# Editing an antibody against a Nocardia DUF4873 protein

The target is a DUF4873 domain-containing protein from Nocardia, possibly just one domain of it. The binder is an antibody Fv, with residues numbered sequentially along its heavy and light chains.

Target sequence: MTDYDYVGPATVTVGGRDIAVELVLRGHFQGIDGIYRWYGRIRPNPELATAVGDRAEGTVETSFGTAAAVFGDLDFWDRYRVSGRSTPPFFVPKCLADLDDPATTG

Starting design: VH: EVQLVQSGAEVKKPGESLKISCRGSGYIFTFYHIGWVRQMPGKGLEWMGIINPRSSKTRYSPSFQGQVTISADKSINTAYLQWSSLKASDTAMYYCARLELTGYELYVYDDYWGQGTLVTVSS VL: DIQMTQSPSSLSASVGDRVTITCRASQSIGESLNWYQQKPGKTPKLLIYAASSLQSGVPSRFSGSGSGTDFTLTISSLQPEDFATYYCQQSIIDTPWSFGQGTKVEIK

Predicted structure:
Amino acid sequence: MTDYDYVGPATVTVGGRDIAVELVLRGHFQGIDGIYRWYGRIRPNPELATAVGDRAEGTVETSFGTAAAVFGDLDFWDRYRVSGRSTPPFFVPKCLADLDDPATTG
Amino acid sequence: EVQLVQSGAEVKKPGESLKISCRGSGYIFTFYHIGWVRQMPGKGLEWMGIINPRSSKTRYSPSFQGQVTISADKSINTAYLQWSSLKASDTAMYYCARLELTGYELYVYDDYWGQGTLVTVSS
Amino acid sequence: DIQMTQSPSSLSASVGDRVTITCRASQSIGESLNWYQQKPGKTPKLLIYAASSLQSGVPSRFSGSGSGTDFTLTISSLQPEDFATYYCQQSIIDTPWSFGQGTKVEIK
């Protein structure tokens, strides 16, 4: 089982084109440089393949927000890697209150 | 209509080379992976390996790594399975199959199969 | 490598019977489990993918269930055309795939 921070639909914007995709994202705080880094894989999408080619920059939008992203590095299953830094397009707990009391989170 | 059409039956001697083919039609060939499956006489199905026809990258079952070569020519929508030196134990039916992908967990399955190529290797 | 063990190896049943075939994985595979039917002398045909999803064109008497290590293919009312060998297959991405050894279903 793989723990993702986001699983679901997104809109990718590349070269002025808005493309609906399905993706999984995760992130971590990198202690050495203090930067939150996030990345994931976009399920195979022929329209996206036409727009991205080998590598492209653009944005990823989910219901949680929009973030700048880099797309590339197709894997064996033709899933693009997507990555970005700082504010991700998904919810990240920012304090212990977000993770407090199981009754308020459950 | 999605079809995978394989080359005809082969009768060979030990030590000979062989290349059998699997031609896809009715879909965009480079959008789907192709897998190869062996069935020895009277036995079950054995996964041999898969190819991404767009990138030509392959993955092999450990049992078949170094024993066969999987390749594709996307310009003619064809995948291949090849032996450099056949053995009598290579006598089997060989199927190709198209791989479909679905779900967020990326479930993979063989949705269309070729008719099979019977390879007989005997003195 | 992940081994897939089917049970039983063979069975005989009458038309109309409920038939159950099981498949066990040597380690958890989530729902990455497919079922195939192969009639004598014919090419294999996909029945079920992702443990429980019925392939288009497959009769509704076929159903699949399970997750993790234990999976079941059920034929709710066996028909004469269901005489075949049935195979499970695990297809976890980025691991070697494997089939079960097969279950032969004979009609009495």
């Amino acid at each position: 089982m793989t723990d993702y921070d986001y699983v679901g639909p997104a809109t990718v914007t590349v070269g002025g084109r808005d493309i609906a995709v399905e993706l999984v994202l995760r992130g971590h705080f990198q202690g050495i440089d203090g930067i939150y880094r996030w990345y994931g894989r976009i399920r195979p999408n022929p329209e996206l393949a036409t727009a991205v080619g080998d590598r492209a920059e653009g944005t990823v939008e989910t219901s949680f927000g929009t973030a700048a992203a880099v797309f590339g590095d197709l894997d064996f299953w033709d899933r693009y890697r997507v990555s970005g830094r700082s504010t991700p397009p998904f919810f990240v707990p920012k304090c212990l209150a977000d993770l407090d009391d199981p009754a308020t989170t459950g | 209509e999605v079809q995978l059409v394989q080359s005809g039956a082969e009768v060979k001697k030990p030590g000979e080379s062989l290349k059998i083919s699997c031609r896809g039609s009715g879909y965009i060939f480079t959008f789907y992976h192709i897998g190869w499956v062996r069935q020895m006489p009277g036995k079950g199905l054995e996964w041999m390996g898969i190819i991404n026809p767009r990138s030509s990258k392959t993955r092999y079952s450990p049992s078949f790594q170094g024993q066969v070569t999987i390749s594709a020519d996307k310009s003619i929508n064809t995948a291949y399975l090849q032996w450099s030196s056949l053995k009598a134990s290579d006598t089997a039916m060989y199927y190709c199959a198209r791989l479909e992908l679905t779900g967020y967990e990326l479930y993979v399955y063989d949705d269309y199969w070729g008719q099979g190529t019977l390879v007989t290797v005997s003195s | 490598d992940i081994q897939m063990t089917q049970s039983p190896s063979s069975l005989s049943a009458s038309v109309g019977d409920r038939v159950t075939i099981t498949c066990r994985a040597s380690q958890s595979i989530g729902e990455s489990l497919n079922w195939y039917q192969q009639k004598p002398g014919k090419t294999p045909k996909l029945l079920i993918y992702a443990a429980s999803s019925l392939q288009s064109g497959v009769p509704s008497r076929f159903s699949g269930s399970g997750s993790g290590t234990d999976f079941t293919l059920t034929i709710s009312s066996l028909q004469p055309e269901d005489f075949a060998t049935y195979y499970c297959q695990q297809s976890i991405i980025d691991t070697p795939w494997s089939f079960g050894q097969g279950t032969k279903v004979e009609i009495k």

The target's site includes a loop bearing Phe76, Trp77, Asp78 and Arg79, strand segments Val7 to Pro9 and Glu22 to Val24, loop residues Tyr4, Arg43 and Pro44, and helical Pro46. All structures and binding effects described here come from a prediction model, not from experiments.

## Heavy Arg59Lys + Leu101Phe + Gly103Asn + light Asp94Asn

Predicted affinity falls relative to the starting design. In CDR-H3, heavy Phe101 meets target Pro44 instead of Trp77. Heavy Asn103 packs against target Glu22 and hydrogen-bonds to Arg43, but neighbouring heavy Tyr104 loses target Gly8 and Glu22, suggesting a displaced loop. Heavy Lys59 keeps target Phe76, while light Asn94 makes no lasting contact.

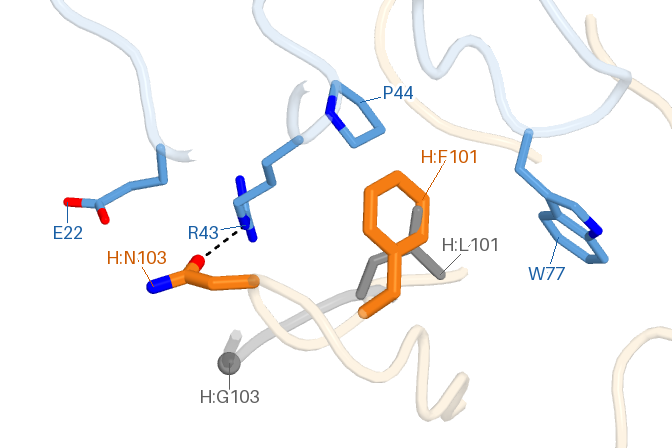
Heavy Leu101Phe + Gly103Asn near target Glu22, Arg43, Pro44 and Trp77, with old side chains gray, new ones orange and target residues blue. Dashes in these pictures mark polar contacts in a single prediction; the discussion ignores those that don't recur across predictions.

## Heavy Leu99Arg + Gly103Gln

This variant is far less likely to bind, by the model, which cannot place it reliably. The original CDR-H3 residues only graze target Trp77 and Arg43, respectively. Longer polar side chains may not fit there, though no contacts are available to confirm this.

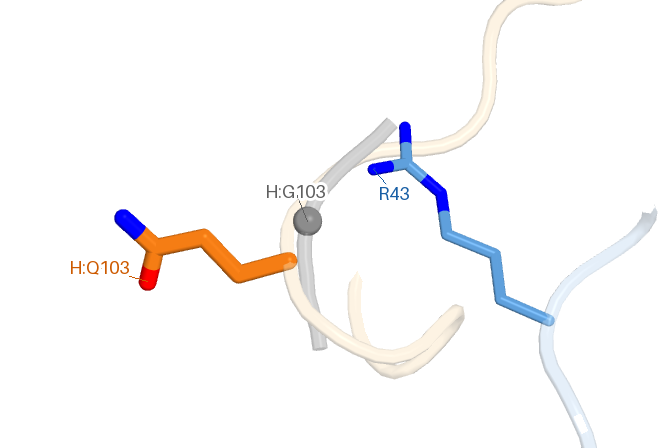
Heavy Gly103Gln beside target Arg43.

## Heavy Ile51Lys + Leu101Ser + Thr102Tyr + light Ile93Val

Predicted affinity is essentially unchanged, so the starting design stays. Heavy Ser101 trades packing on target Trp77 for a backbone hydrogen bond to Arg43, and heavy Leu106 gains target Pro44, perhaps compensating. Light Val93 still covers target Trp77. Heavy positions 51 and 102 hardly engage the target with either side chain.

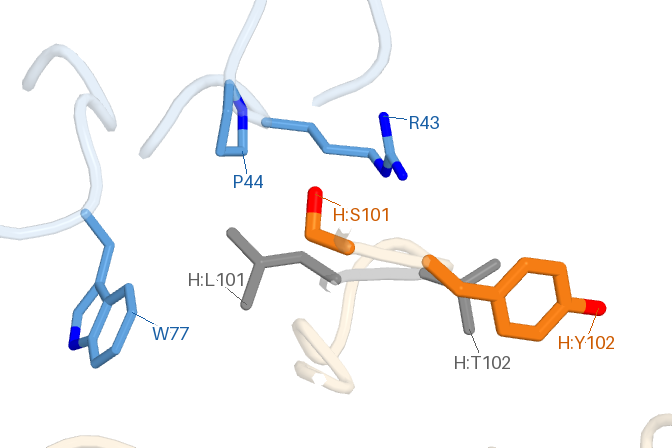
Heavy Leu101Ser + Thr102Tyr with target Arg43, Pro44 and Trp77.

## Heavy Ile50Leu + Asn52Asp + Gly103Lys + Leu106Ile

The result is far inferior by the score, with no dependable binding geometry. Heavy Ile50 and Leu106 originally pack against target Trp77, and heavy Asn52 hydrogen-bonds to target Asp78 and the Phe76 backbone. The new residues could put like charges together twice: heavy Asp52 near target Asp78, and heavy Lys103 near target Arg43.

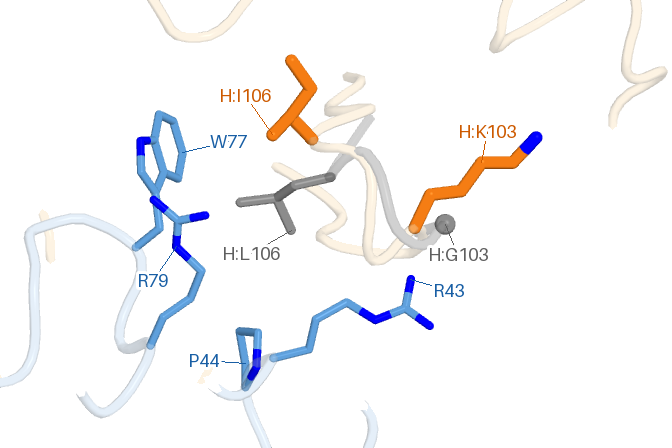
Heavy Leu106Ile + Gly103Lys, overlaid on the earlier pose, with target Arg43, Pro44, Trp77 and Arg79.

## Heavy Gly103Ala + Tyr104Asp

Predicted affinity drops. Heavy Tyr104 lies across target Val7, Gly8 and Glu22, whereas aspartate only brushes Val7 and may be repelled by Glu22. Heavy Ala103 gains target Glu22 and Arg43. Elsewhere, heavy Leu99 gains target Trp77 as heavy Leu106 loses it. Removing the broad aromatic face is a plausible cost.

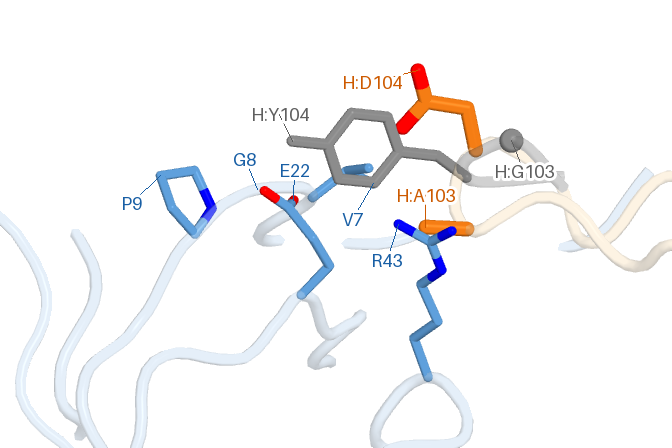
Heavy Tyr104Asp + Gly103Ala with target Val7, Gly8, Pro9, Glu22 and Arg43.

## Heavy Phe31Trp + Arg54Lys + Thr102Arg

The variant is about level by the score and is not kept. Heavy Trp31 preserves ring packing on target Pro46, and heavy Arg102 remains peripheral. Heavy Lys54 loses arginine's salt bridge to target Asp78, so that bridge is either dispensable or offset by another edit.

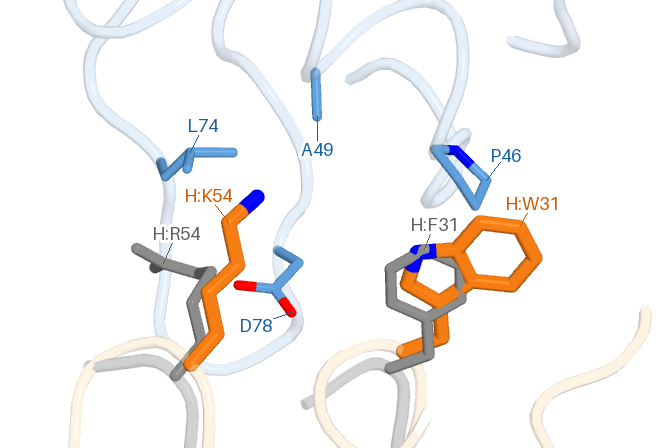
Heavy Arg54Lys + Phe31Trp with target Pro46, Ala49, Leu74 and Asp78.

## Heavy Phe31Tyr + Lys57Glu

Predicted affinity rises, making this the best design so far. In CDR-H1, heavy Tyr31 still rests on target Pro46, a common aromatic-proline pairing. In CDR-H2, heavy Glu57 lies against target Phe76, as lysine does. These unchanged contacts do not explain the gain.

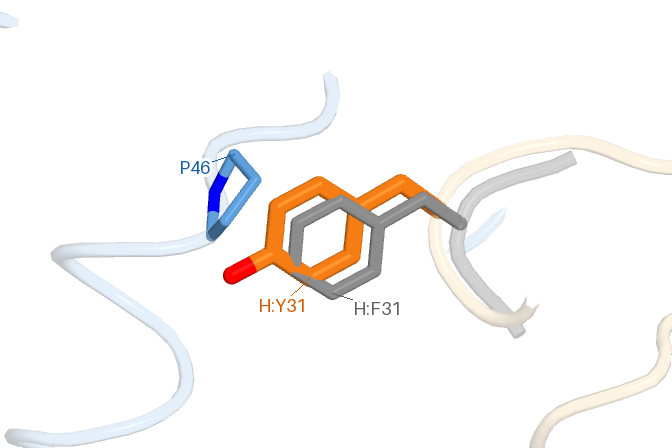
Heavy Phe31Tyr beside target Pro46.

## Heavy Pro53Ser + Thr102Ala

By the model, this variant is about as likely to bind as the best design so far, and it is set aside. Heavy position 53 stays off the target, and position 102 still just skims target Arg43. Heavy Leu101 gains target Pro44 and a backbone hydrogen bond to Arg43, without evident benefit.

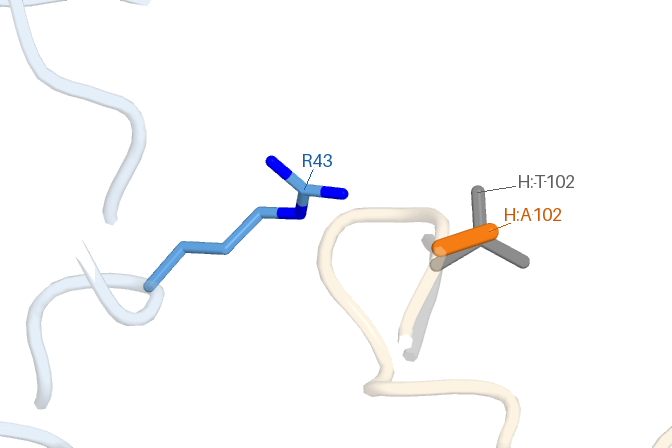
Heavy Thr102Ala beside target Arg43.

## Heavy Tyr31Ser + Arg59Ser + light Ile93Asn

This combination is inferior by the score. Heavy Ser31 no longer reaches target Pro46, heavy Ser59 scarcely meets Phe76, and light Asn93, in CDR-L3, only grazes Trp77. Short polar side chains probably leave these nonpolar rings poorly covered, despite new contacts from heavy Leu99 and Leu101.

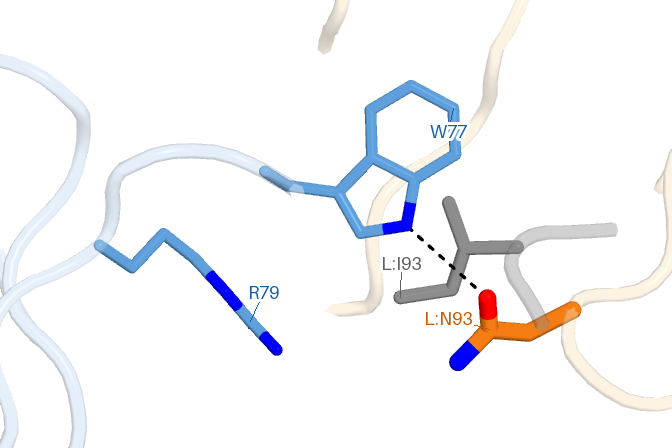
Light Ile93Asn with target Trp77 and Arg79.

## Heavy Thr102Ala + Glu105Ile + light Ile93Leu

The model finds this variant more likely to bind, and it becomes the best design so far. Heavy Glu105 has no stable partner, but isoleucine offers a hydrophobic surface to target Tyr4. Light Leu93 maintains packing on target Trp77. Heavy Leu101 and Gly103 gain backbone hydrogen bonds to target Arg43. Thr102Ala also appears in the preceding neutral pair, which hints that the other edits matter more.

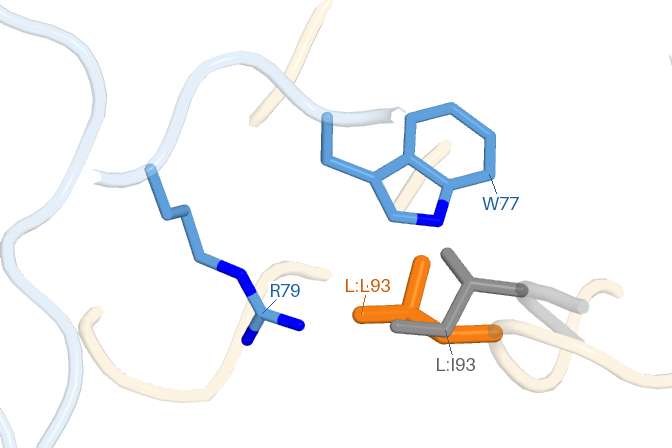
Light Ile93Leu with target Trp77 and Arg79.

## Heavy Glu57Asp + Arg59Phe + Leu106Ile + light Leu93Asp

Predicted affinity falls. Heavy Asp57 and Phe59 retain target Phe76, and light Asp93 even adds a salt bridge to target Arg79 and a backbone hydrogen bond to Trp77. However, heavy position 106 shifts from target Arg43, Pro44 and Arg79 to Tyr4 and Val24. That shift, or the cost of stripping water from aspartate, may outweigh the new bonds.

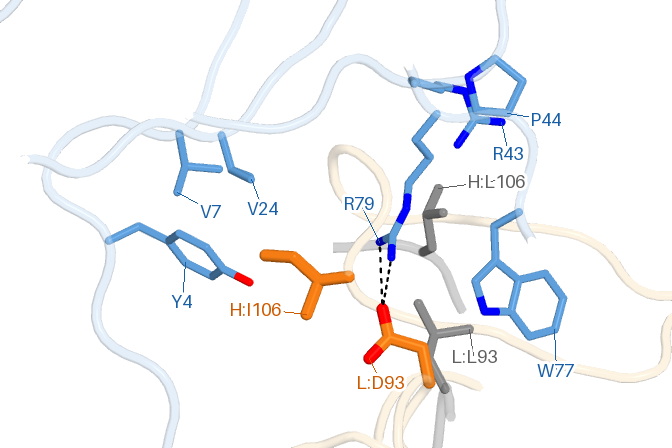
Heavy Leu106Ile + light Leu93Asp with target Tyr4, Val7, Val24, Arg43, Pro44, Trp77 and Arg79.

## Heavy Asp110Met + light Thr95Leu

By the model, the pair is less likely to bind. Neither position holds a target contact before or after, so the effect seems indirect. CDR-H3 contacts rearrange: heavy Glu100 forms a salt bridge with target Arg43 and heavy Ile105 gains target Val24 and Arg41, while heavy Tyr104 loses target Glu22 and heavy Leu106 loses Arg43. Heavy Asp110 may help support the loop's base.

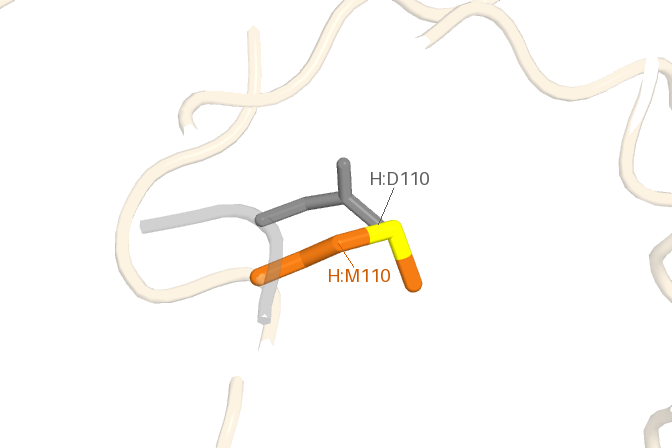
Heavy Asp110Met, with no target residue near enough to draw.

## Heavy Asn52Met + Gly103Trp

Predicted affinity falls sharply. Heavy Met52 touches target Asp78 but loses asparagine's hydrogen bonds to it and to the Phe76 backbone. Heavy Trp103 spreads over target Glu22 to Val24, Arg43 and Pro44, yet the backbone hydrogen bonds from heavy positions 101 and 103 to Arg43 disappear. Added bulk apparently cannot replace these directed bonds.

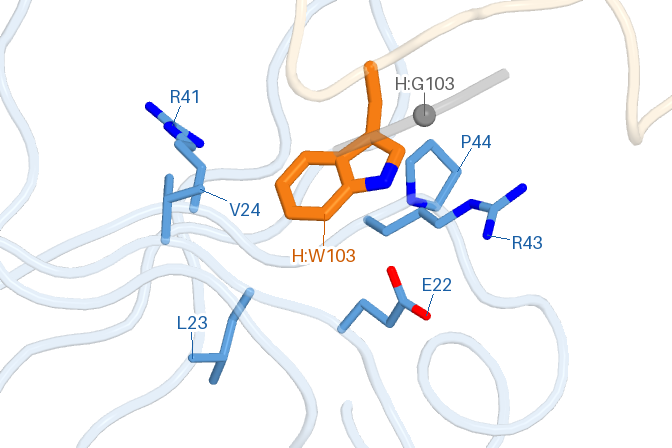
Heavy Gly103Trp, with the old binder overlaid on the new pose, near target Glu22, Leu23, Val24, Arg41, Arg43 and Pro44.

## Heavy His33Tyr + Ile50Tyr + Arg54Asn

The variant is much inferior by the score, and its placement is uncertain. In the best design so far, heavy His33 and Ile50 cradle target Phe76 and Trp77, with histidine also hydrogen-bonding to the Phe76 backbone. Two tyrosines could overfill this space, and heavy Asn54 cannot form a salt bridge with target Asp78.

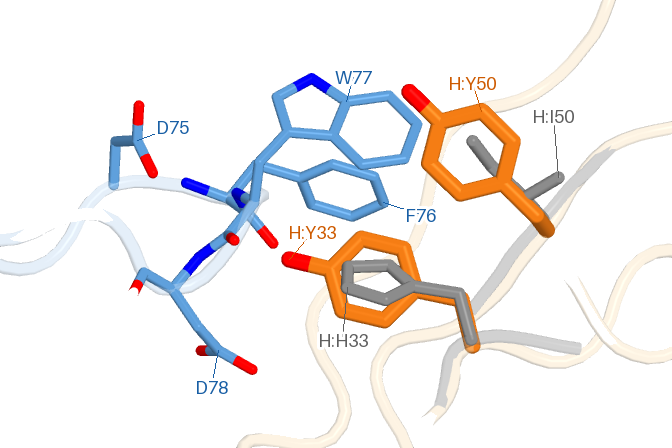
Heavy His33Tyr + Ile50Tyr, overlaid on the earlier pose, with target Asp75, Phe76, Trp77 and Asp78.

## Heavy Leu99Val + Leu101Glu + Val108Pro + light Thr95Leu

Predicted affinity rises, and these edits are kept. Light Leu95 now packs against target Phe76 and Trp77, which it does not do alongside heavy Asp110Met, so its role seems to depend on context. Light Leu93 adds a backbone hydrogen bond to target Trp77. Heavy Pro108 keeps that ring covered and may stiffen CDR-H3, while heavy Val99 just grazes it. Heavy Glu101 loses target Pro44 but retains the backbone bond to Arg43.

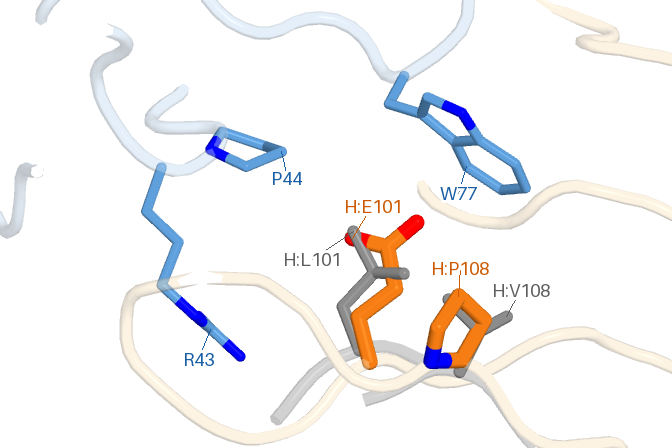
Heavy Leu101Glu + Val108Pro with target Arg43, Pro44 and Trp77.

## The resulting design

The best design overall carries heavy Phe31Tyr + Lys57Glu + Leu99Val + Leu101Glu + Thr102Ala + Glu105Ile + Val108Pro and light Ile93Leu + Thr95Leu. It is far superior to the start by the score, and its interface is predicted with confidence.

Final sequence: VH: EVQLVQSGAEVKKPGESLKISCRGSGYIFTYYHIGWVRQMPGKGLEWMGIINPRSSETRYSPSFQGQVTISADKSINTAYLQWSSLKASDTAMYYCARVEEAGYILYPYDDYWGQGTLVTVSS VL: DIQMTQSPSSLSASVGDRVTITCRASQSIGESLNWYQQKPGKTPKLLIYAASSLQSGVPSRFSGSGSGTDFTLTISSLQPEDFATYYCQQSILDLPWSFGQGTKVEIK

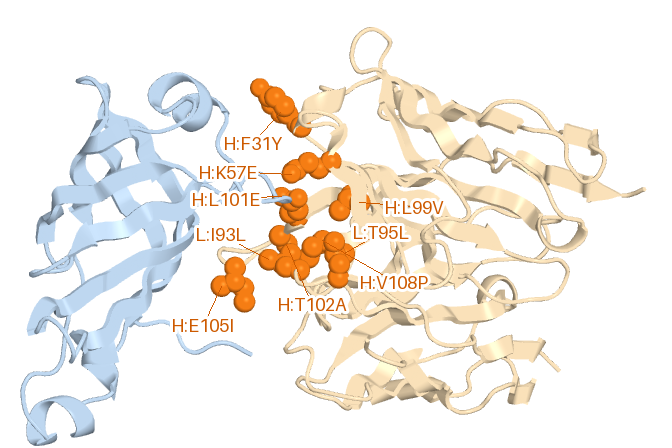
The final complex, with the target pale blue, the binder pale orange and side chains that differ from the start as orange spheres.

## What this target wants from a binder

The predictions favor a largely hydrophobic enclosure around target Phe76 and Trp77, built from heavy His33, Ile50, Leu106 and Pro108 and light Leu93, Leu95 and Trp97. Heavy Arg59 flanks Phe76, heavy His33 and Asn52 hydrogen-bond to its backbone, and heavy Asn52 and Arg54 engage target Asp78.

Further out, they favor aromatics at heavy 31 over target Pro46 and at heavy 104 over the strands, plus a hydrophobic residue at heavy 105 against target Tyr4. Heavy Gly103 and position 101 hold target Arg43 through backbone bonds, while heavy 102 tolerates varied side chains.

Every variant that replaces heavy Gly103, Ile50, Asn52, Arg59 or Leu106 fares worse, as does each with a polar residue at light 93. Because edits always come in groups, these are cautions rather than isolated effects. Above all, the predictions argue against crowding the enclosure or giving up established hydrogen bonds for bulk.